User: The target is a DUF5655 domain-containing protein from Xanthomonadaceae: MPPVWICPDCGRTFNRANVRHSCGTGDRAAMLANKPANLVALYEELERTAKAYGDIEIVAKDRYALFRTTRIFADVVFMKDVLRLALQLDRVVEHPLFFKTVQDPRGRVQQVAKLHDLAELRAIEPYLRQAHRYATT

The starting binder is an antibody Fv: VH: QVQLVQSGAEVKKPGASVKVSCKAFGYTFTDNDIHWVRQAPGQGLEWVGWINPDDGETKYAQKFQGRVTMTRDTSISTAYMELSRLRSDDTAVYYCARVGDWRGDPVDSWGQGTMVTVSS VL: DIQMTQSPSSVSASVGDRVTIACQASQYIDDDLNWYQQRPGKAPQLLIYAASTLFSGVPSRFSGSGSGTDFTLTINSLQPEDFATYYCQQDDKYRHTFGGGTKLEIK

Structure prediction before any mutation:
């Protein structure tokens, strides 16, 4: 959806002016505040990786971020000592890092991994790319 | 198997306080927020607040600010909700719930409910 | 707090029918919308989270849609066990509120 209005207080983009919202969602710095340095670094690389696929919107919440095109294709939760990454896919994929799969009979799939470090991020990256591709088609 | 077991029914007079307990079994108690949700007889669900058992952080619905206190004792995996200055419209079943605030991997476990009756 | 308005407040339907329940938020909440089912005398159970994702074990006849302020729960081919009250609930940021509920009754 092309943006029409950018909230002057929090920077979020909406398709009409003065949309009522929880102002302060989208404050990336607030989301990252007081998080462990290693998880912030891991998140920043995940963010950079996803941004390389094309124009995306990342919506920061208190404890998680939404990665979206016209649809959400990933969400990332800061847990105590890991990042939990959930991917929206059009098929079940097999990989040891996915510990949970939510499947709907119409073929939409959410797959969830816990990422401790960059090596795990790199291992999961092809599926993050697939989630983005699914969300652009 | 995850289970949340609540304390028994309470009958209170207006102006009193009530403290409901919620003991968790079958998971690491500090991993998930505990929510408190109430339901007056014949009415809908009303969120009261949540507590993060790991650090004790709480959030309360605006309606209950100043009257509700949520605490926990991690040594016995138990959450508490105390509601003060009770009035008759506080009569409800009070549920504790382990619900995920995590997108894409929610948990959903509810206690059996505690009936609190406030009558003059 | 964010107000959640459900409609209709009740609906009568037959086994096999398709039912649609609407929920509207008083402000933009992205996809931070959950659906709960409550059978009489029981605690609520999660059906759908993040507006459209089925919770584990929920039958595929349930589906959710919407984003922003307007959301819909659809139940295809109603079964006897689906006669219950349905609540939407927003969890945008740390604030949570429930809609008023929709009671689904057997015709």
């Amino acid at each position: 959806m092309p943006p029409v209005w950018i909230c002057p207080d929090c920077g979020r983009t909406f398709n009409r002016a003065n949309v009522r919202h929880s102002c302060g969602t989208g404050d990336r710095a607030a989301m990252l505040a007081n998080k462990p340095a290693n998880l912030v670094a891991l998140y920043e690389e995940l963010e950079r990786t996803a941004k390389a696929y094309g124009d995306i919107e990342i919506v920061a919440k208190d404890r998680y971020a939404l990665f979206r095109t016209t649809r959400i294709f990933a969400d990332v939760v800061f847990m105590k000592d890991v990042l939990r990454l959930a991917l929206q896919l059009d098929r079940v994929v097999e990989h040891p890092l996915f510990f949970k799969t939510v499947q709907d009979p119409r073929g939409r799939v959410q797959q969830v991994a816990k990422l401790h470090d960059l090596a795990e991020l790199r291992a999961i990256e092809p599926y993050l790319r697939q989630a983005h591709r699914y969300a652009t088609t | 198997q995850v289970q949340l077991v609540q304390s028994g029914a309470e009958v209170k007079k207006p102006g009193a306080s009530v403290k409901v307990s919620c003991k968790a079994f079958g998971y690491t108690f500090t991993d998930n927020d505990i929510h408190w949700v109430r339901q007056a007889p014949g009415q809908g669900l009303e969120w009261v607040g949540w507590i993060n058992p790991d650090d004790g952080e709480t959030k309360y619905a605006q309606k209950f600010q100043g009257r509700v206190t949520m605490t926990r004792d991690t040594s016995i995996s138990t959450a508490y909700m105390e509601l003060s200055r009770l009035r008759s419209d506080d009569t409800a079943v009070y549920y504790c719930a382990r619900v995920g605030d995590w997108r894409g991997d929610p948990v959903d476990s509810w206690g059996q409910g505690t009936m609190v009756t406030v009558s003059s | 707090d964010i107000q959640m308005t459900q409609s209709p407040s009740s609906v009568s339907a037959s086994v096999g029918d398709r039912v649609t329940i609407a929920c509207q938020a008083s402000q933009y909440i992205d996809d931070d919308l959950n659906w709960y089912q409550q059978r009489p005398g029981k605690a609520p159970q999660l059906l759908i989270y993040a507006a459209s994702t089925l919770f584990s074990g929920v039958p595929s006849r349930f589906s959710g849609s919407g984003s922003g302020t307007d959301f819909t729960l659809t139940i295809n081919s109603l079964q006897p066990e689906d006669f219950a009250t349905y609540y939407c609930q927003q969890d945008d940021k740390y604030r949570h509120t429930f809609g008023g509920g929709t009671k689904l009754e057997i015709k």

Where do they meet?

Model: The antibody covers a largely basic surface of strands and loops. H: and L: mark its heavy and light chains, each numbered sequentially, and target residues have no prefix. Salt bridges join H:Asp33 to Arg63, H:Asp54 to Lys80, L:Asp30 to Arg12 and H:Arg103 to Asp75, while L:Asp30, L:Asp32 and L:Asp92 surround Lys61. L:Tyr28 rests against Phe14, Val19 and His21.

Every structure, gain, loss and neutral result here is computed rather than measured.

User: How does a candidate with L:p.Asp32Ser and L:p.Tyr94Asn fare?

Model: In CDR-L1, L:Asp32 pairs with Lys61 and hydrogen-bonds to Tyr64; in CDR-L3, L:Tyr94 only grazes Asp62. The candidate ranks better and becomes the parent sequence, the baseline for further mutations. Serine keeps the Tyr64 bond, while asparagine lies against Asp62 and Arg63 with a backbone hydrogen bond to Asp62. Elsewhere, H:Trp50 meets Arg63 and H:Arg103 loses its salt bridge. Closer engagement around Arg63 may help, but neither mutation can be credited alone.

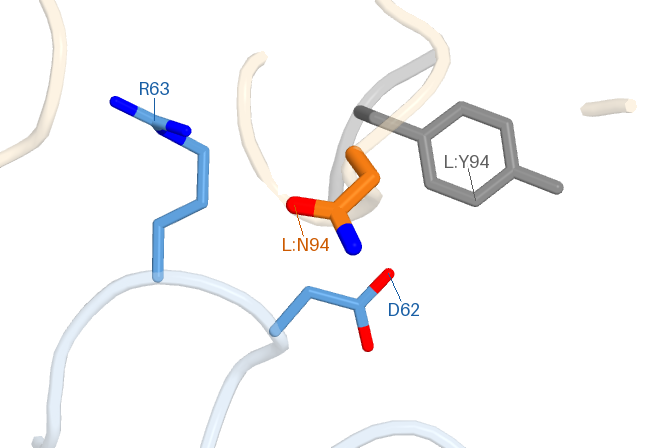
L:p.Tyr94Asn beside Asp62 and Arg63, with the old side chain gray, the new one orange and target residues blue. These views use one predicted model apiece and draw its polar contacts as dashes; the text follows the consensus of the predictions, so the two can differ.

User: What about H:p.Gly104Pro in CDR-H3?

Model: The glycine backbone hydrogen-bonds to Asp75 and Arg84. Proline outperforms it in silico and is carried forward. The new residue only brushes Tyr64 and Ile72, but the antibody shifts, bringing H:Asp31 to Lys100 and H:Asp101 to Val102, while H:Asp54 trades Lys80 for Met79. Proline restricts the backbone, so it may favor a loop shape that suits this surface.

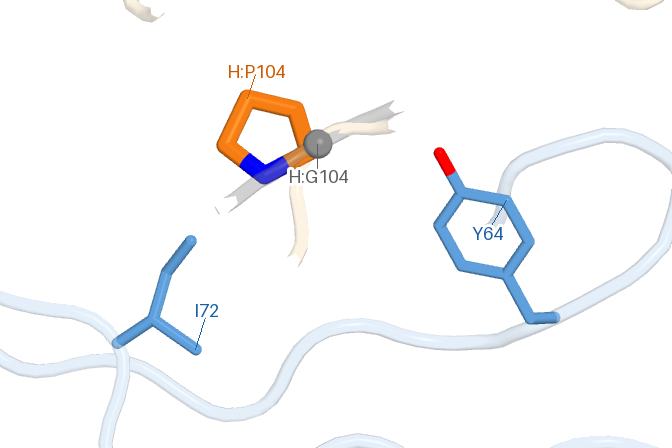
H:p.Gly104Pro near Tyr64 and Ile72, with the old binder superimposed on the new pose.

User: And restoring the CDR-L3 tyrosine with L:p.Asn94Tyr?

Model: L:Asn94 touches Asp62 and Arg63 and has a backbone bond to Asp62. The ranking is essentially unchanged, so the parent sequence stays. Tyrosine retains just the packing against Asp62, while heavy-chain contacts appear with Arg63, Lys80 and Lys114. These changes may offset each other.

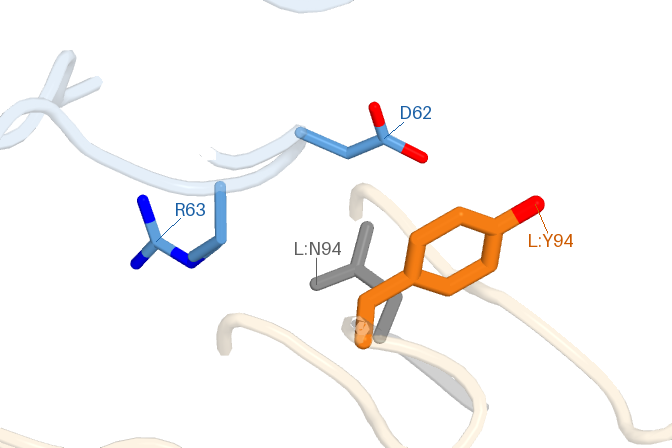
L:p.Asn94Tyr with Asp62 and Arg63.

User: What happens with H:p.Trp102Ser?

Model: This CDR-H3 tryptophan nestles among Gln88, Val102, Asp104, Arg108, Val109 and Gln110. The candidate ranks worse. Serine makes only a backbone hydrogen bond to Gln110, and the antibody repositions, with H:Asp101 losing Val102 and Gln110. A small side chain probably cannot replace the broad indole ring on these strands.

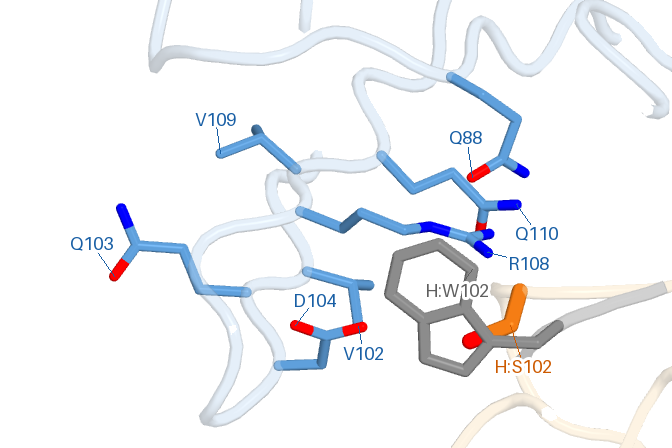
H:p.Trp102Ser among Gln88, Val102, Asp104, Arg108 and Gln110.

User: Suppose L:p.Asn94Tyr comes together with L:p.Arg95Pro?

Model: L:Asn94 contacts Asp62 and Arg63, whereas its CDR-L3 neighbor L:Arg95 has no lasting target partner. This pair outperforms the parent sequence in silico, and both mutations are kept. Tyrosine now lies against both Asp62 and Arg63, and proline stays off the target. Since tyrosine alone is neutral, proline appears to make the difference, perhaps by shaping the loop around the aromatic ring.

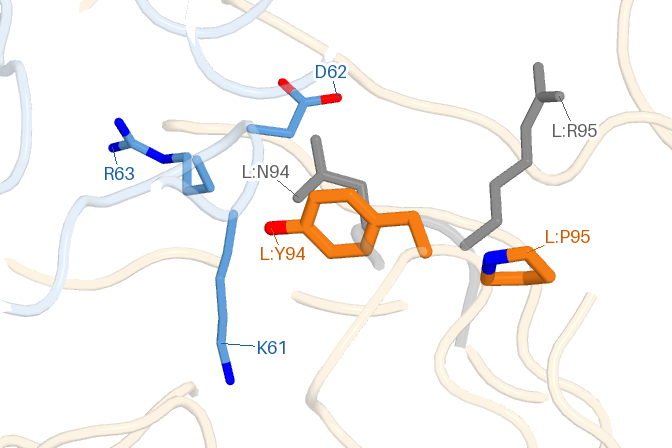
L:p.Asn94Tyr and L:p.Arg95Pro near Lys61, Asp62 and Arg63.

User: How does L:p.Gln27His in CDR-L1 compare?

Model: The glutamine lies along Arg20 and His21 and hydrogen-bonds to Ser22. Histidine underperforms in silico. It touches and hydrogen-bonds to Arg20 but gives up the other two residues, suggesting that flexible glutamine follows this target loop more easily.

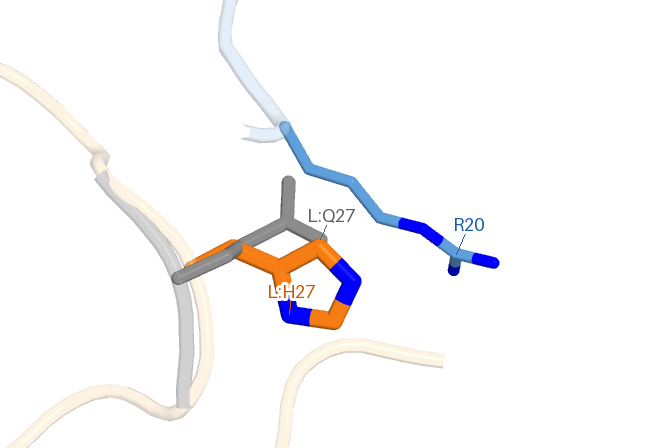
L:p.Gln27His beside Arg20, with the old binder overlaid on the new pose.

User: What do L:p.Ser32Arg and L:p.Asp92Tyr do together?

Model: In the parent sequence, L:Ser32 hydrogen-bonds to Lys61, and L:Asp92 of CDR-L3 bonds to Ser22 and forms a salt bridge with Lys61. The candidate ranks far worse. Tyrosine finds contacts with Ser22 and Cys23, but the salt bridge disappears and arginine puts a positive charge near Lys61. Making that lysine's surroundings basic is a likely cost, though each mutation's share is unknown.

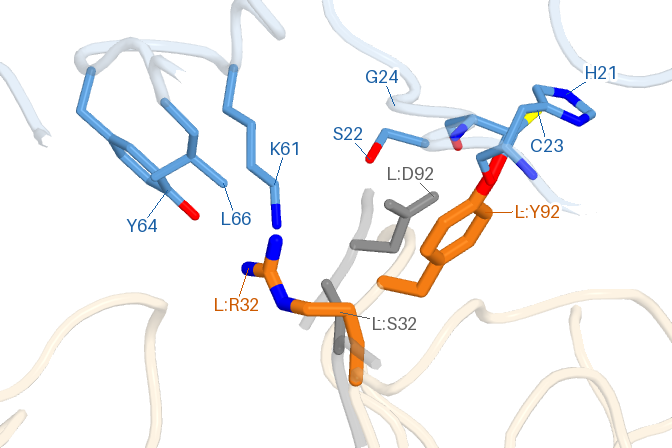
L:p.Asp92Tyr and L:p.Ser32Arg around Ser22, Cys23, Lys61 and Tyr64.

User: And H:p.Asn52Leu in CDR-H2?

Model: H:Asn52 sits against Arg63. Leucine underperforms by a wide margin in silico. It still touches Arg63, but L:Tyr94 loses that contact and H:Glu57 loses a salt bridge to Lys35. A hydrophobic side chain may be poorly suited to the polar surroundings of this arginine.

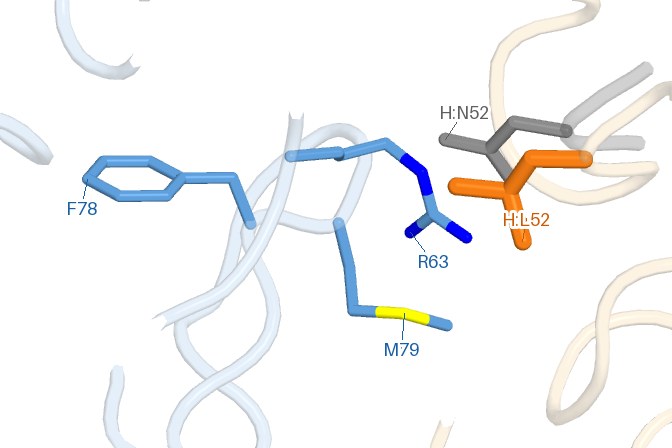
H:p.Asn52Leu with Arg63, Phe78 and Met79.

User: Where does L:p.Asp30Leu plus L:p.Thr53Asn land?

Model: L:Asp30 in CDR-L1 pairs with Arg12, and L:Thr53 in CDR-L2 touches and hydrogen-bonds to Arg106. The combination ranks worse. Leucine settles against Arg68, while asparagine bonds to Arg108. Losing the Arg12 salt bridge is a plausible cause, but the two effects cannot be separated here.

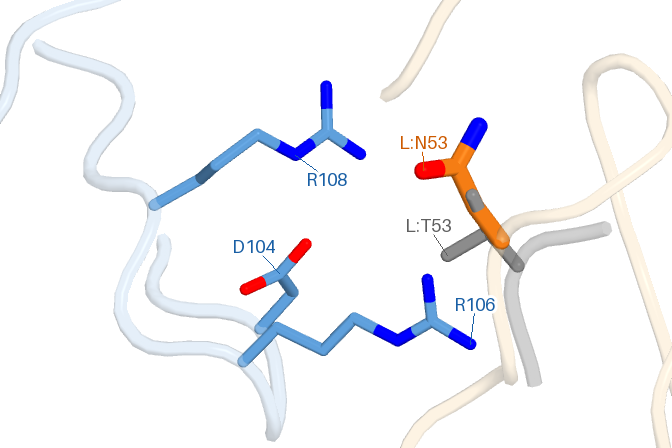
L:p.Thr53Asn near Asp104, Arg106 and Arg108.

User: What is the effect of L:p.Asp91Ser?

Model: This CDR-L3 aspartate has only marginal contact with Lys61 and Tyr64. The candidate ranks about level with the parent sequence and is not adopted. Serine has no consistent target contact; L:Ser32 loses its Lys61 bond while L:Tyr94 gains a backbone bond to Asp62. This particular carboxylate seems to contribute little.

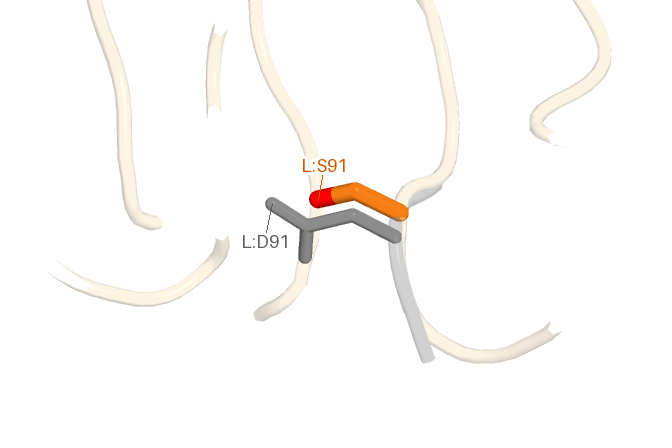
L:p.Asp91Ser, with no target residue near enough to show.

User: How about L:p.Tyr28Trp in CDR-L1?

Model: The tyrosine covers Phe14, Val19 and His21, and its backbone bonds to that of Arg20. The ranking hardly moves, and tyrosine stays. Tryptophan reproduces all those contacts, so the patch apparently accepts either ring without rewarding extra size.

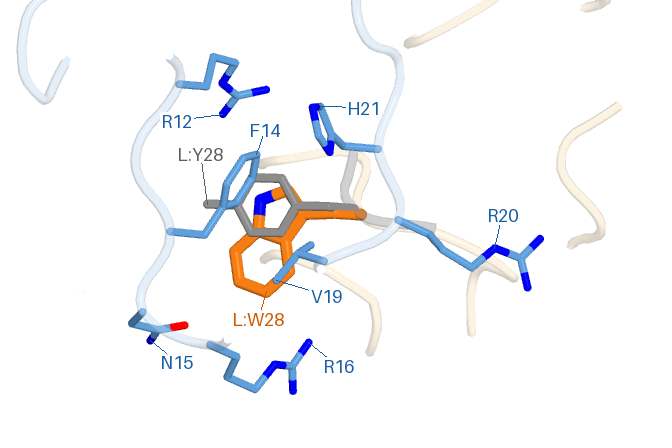
L:p.Tyr28Trp beside Phe14, Val19, Arg20 and His21.

User: What does H:p.Asn52Asp give?

Model: The CDR-H2 asparagine rests against Arg63 without a charge of its own. Aspartate ranks better and joins the parent sequence. It forms a salt bridge with Arg63, while nearby H:Asp54 pairs with Lys114 and H:Asp55 gains a backbone bond to Lys80. Adding a complementary charge at almost the same size probably explains the gain, consistent with leucine's poor showing.

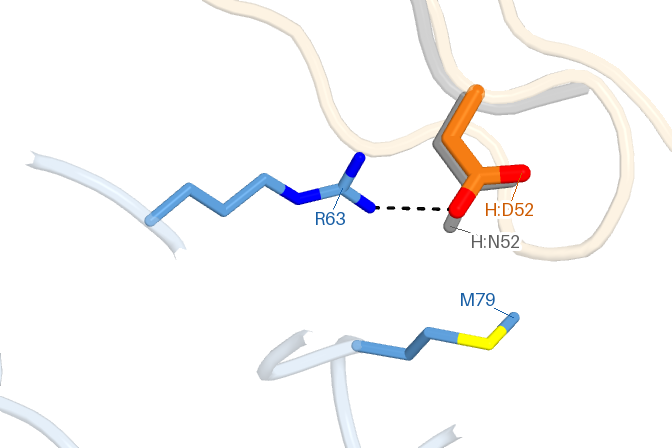
H:p.Asn52Asp near Arg63 and Met79, with the old binder aligned onto the new pose.

User: And H:p.Trp50Leu with H:p.Asp105Tyr?

Model: H:Trp50 in CDR-H2 leans on Arg63, and H:Asp105 in CDR-H3 touches and hydrogen-bonds to Tyr64. In silico, this candidate underperforms badly. Leucine falls out of contact with the target, while tyrosine lies against Tyr64 and Asp75 and bonds to the latter. Removing the aromatic face beside Arg63 may hurt, as may the added bulk in CDR-H3; neither is tested alone.

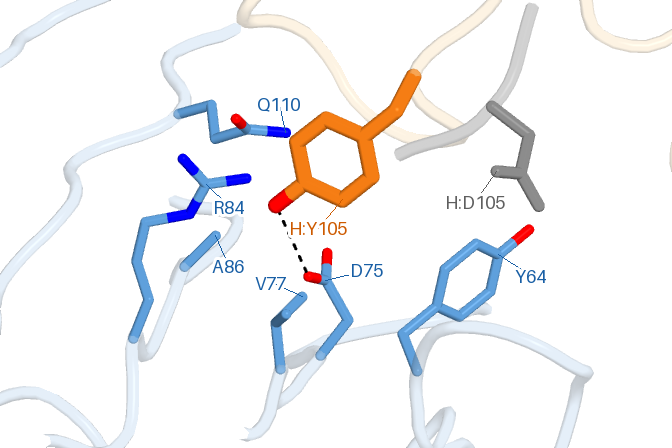
H:p.Asp105Tyr among Tyr64, Asp75, Val77 and Arg84.

User: How does L:p.Tyr94Glu do?

Model: L:Tyr94 lies against Asp62 and makes a backbone hydrogen bond to it. Glutamate ranks far worse. Both contacts survive, but two negative charges now sit close together, and H:Pro104 loses the packing it has in the parent sequence against Tyr64, Asp75 and Val77. Repulsion from Asp62 is the likely problem, even on this generally basic surface.

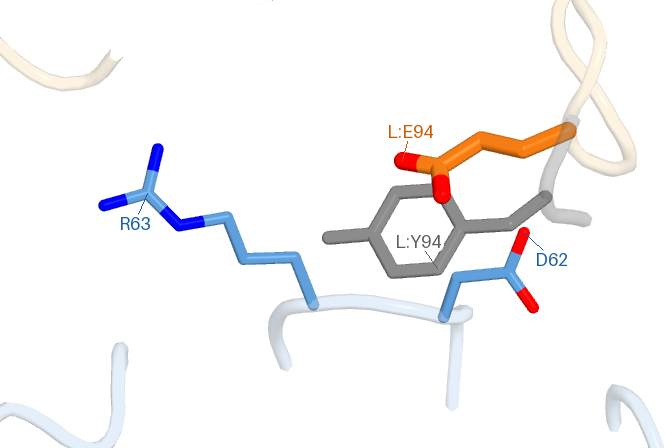
L:p.Tyr94Glu next to Asp62 and Arg63.

User: What about combining H:p.Gly56Glu and L:p.Tyr94Asn?

Model: H:Gly56 in CDR-H2 just skims Lys80, and L:Tyr94 engages Asp62 as before. Together the mutations rank much worse. Glutamate finds no stable partner, asparagine hydrogen-bonds to Asp62, and H:Pro104 again loses its packing. Asparagine and tyrosine rank alike in an earlier background, so suspicion falls on losing glycine's backbone freedom. However, L:Pro95 could change what its neighbor needs, and the contacts do not settle the cause.

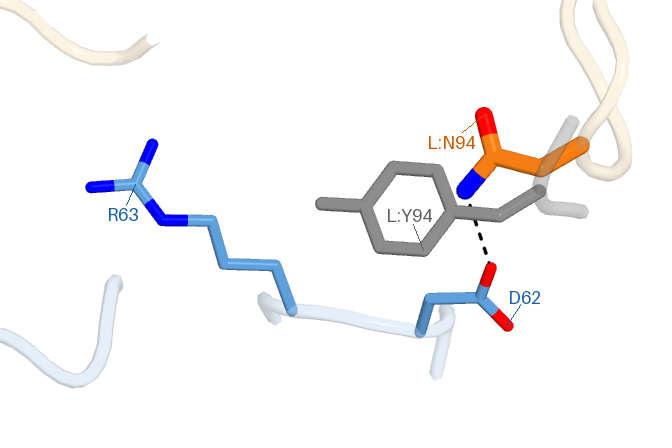
L:p.Tyr94Asn alongside Asp62 and Arg63.

User: What follows from L:p.Asp30Tyr?

Model: This CDR-L1 aspartate supplies the salt bridge to Arg12. The candidate underperforms in silico. Tyrosine touches Val59 instead, and H:Arg103 takes over from H:Pro104 at Tyr64 and Asp75. Both candidates lacking this aspartate lose the Arg12 pairing and rank worse, which suggests that its charge matters.

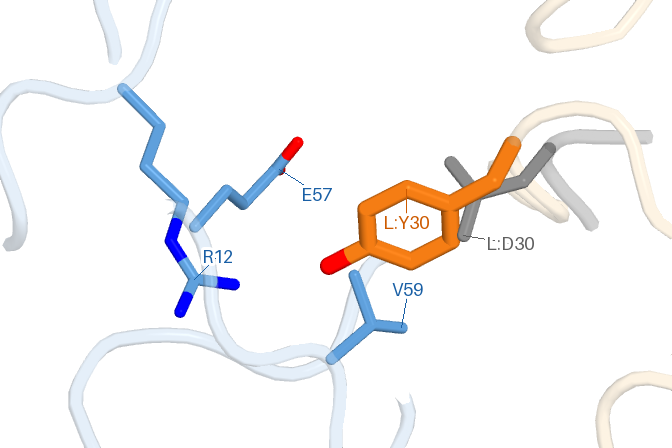
L:p.Asp30Tyr with target residues Arg12, Glu57 and Val59.

User: And H:p.Asn32His together with H:p.Lys59Arg?

Model: H:Asn32 in CDR-H1 scarcely reaches Lys100, and H:Lys59 in CDR-H2 has no persistent target contact. The result is roughly a tie, so the parent sequence stands. Histidine hydrogen-bonds to Lys100, while arginine remains unengaged. The new bond may add little because Lys100 already has partners.

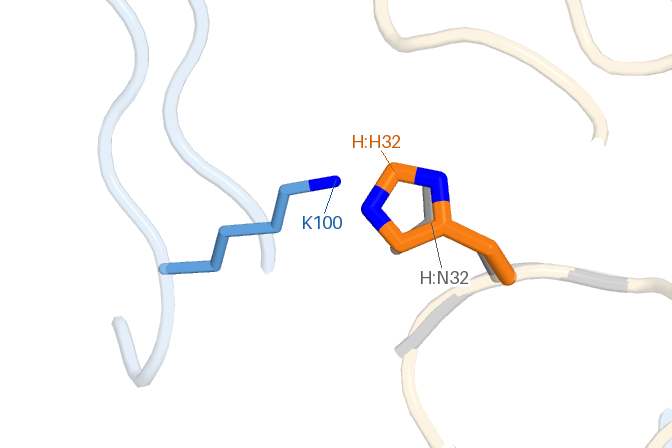
H:p.Asn32His beside Lys100.

User: Which design is best overall?

Model: It is the parent sequence established by H:p.Asn52Asp: VH: QVQLVQSGAEVKKPGASVKVSCKAFGYTFTDNDIHWVRQAPGQGLEWVGWIDPDDGETKYAQKFQGRVTMTRDTSISTAYMELSRLRSDDTAVYYCARVGDWRPDPVDSWGQGTMVTVSS VL: DIQMTQSPSSVSASVGDRVTIACQASQYIDDSLNWYQQRPGKAPQLLIYAASTLFSGVPSRFSGSGSGTDFTLTINSLQPEDFATYYCQQDDKYPHTFGGGTKLEIK

It differs from the start by H:p.Asn52Asp, H:p.Gly104Pro, L:p.Asp32Ser and L:p.Arg95Pro, with L:Tyr94 restored. It ranks far better than the starting antibody, and its interface is predicted with confidence.

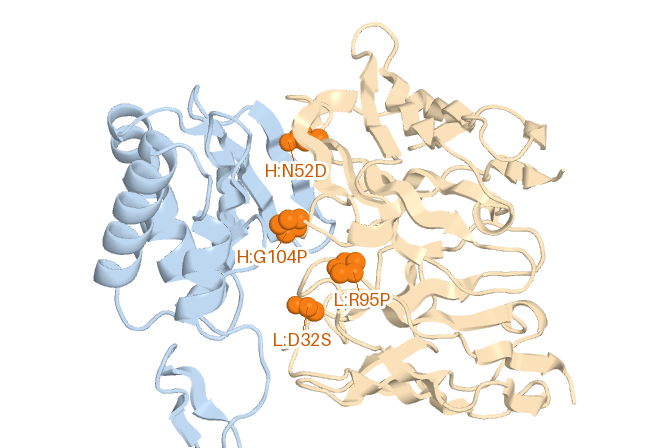
The whole final complex, with the target pale blue, the binder pale orange and side chains that differ from the start as orange spheres.

User: What does this target want from a binder?

Model: The predictions favor acids placed directly against its basic residues. Arg63 is central, taking salt bridges from H:Asp33, H:Asp52 and H:Glu57, with H:Trp50 alongside. L:Asp30 serves Arg12, while L:Gln27, L:Ser32 and L:Asp92 offer polar partners to Arg20, Lys61 and Ser22, respectively.

They also favor a large aromatic at H:Trp102 against the target strands, and accept tyrosine or tryptophan at L:28. Prolines suit H:104 and L:95, probably through loop shape.

The changes they disfavor are shrinking H:Trp102, putting leucine at H:52 or histidine at L:27, replacing the acid at L:30 with a bulky uncharged residue, and placing an acid at L:94 beside Asp62. Paired mutations also warn, less directly, against a positive charge near Lys61 and against replacing H:Trp50, H:Gly56 or H:Asp105.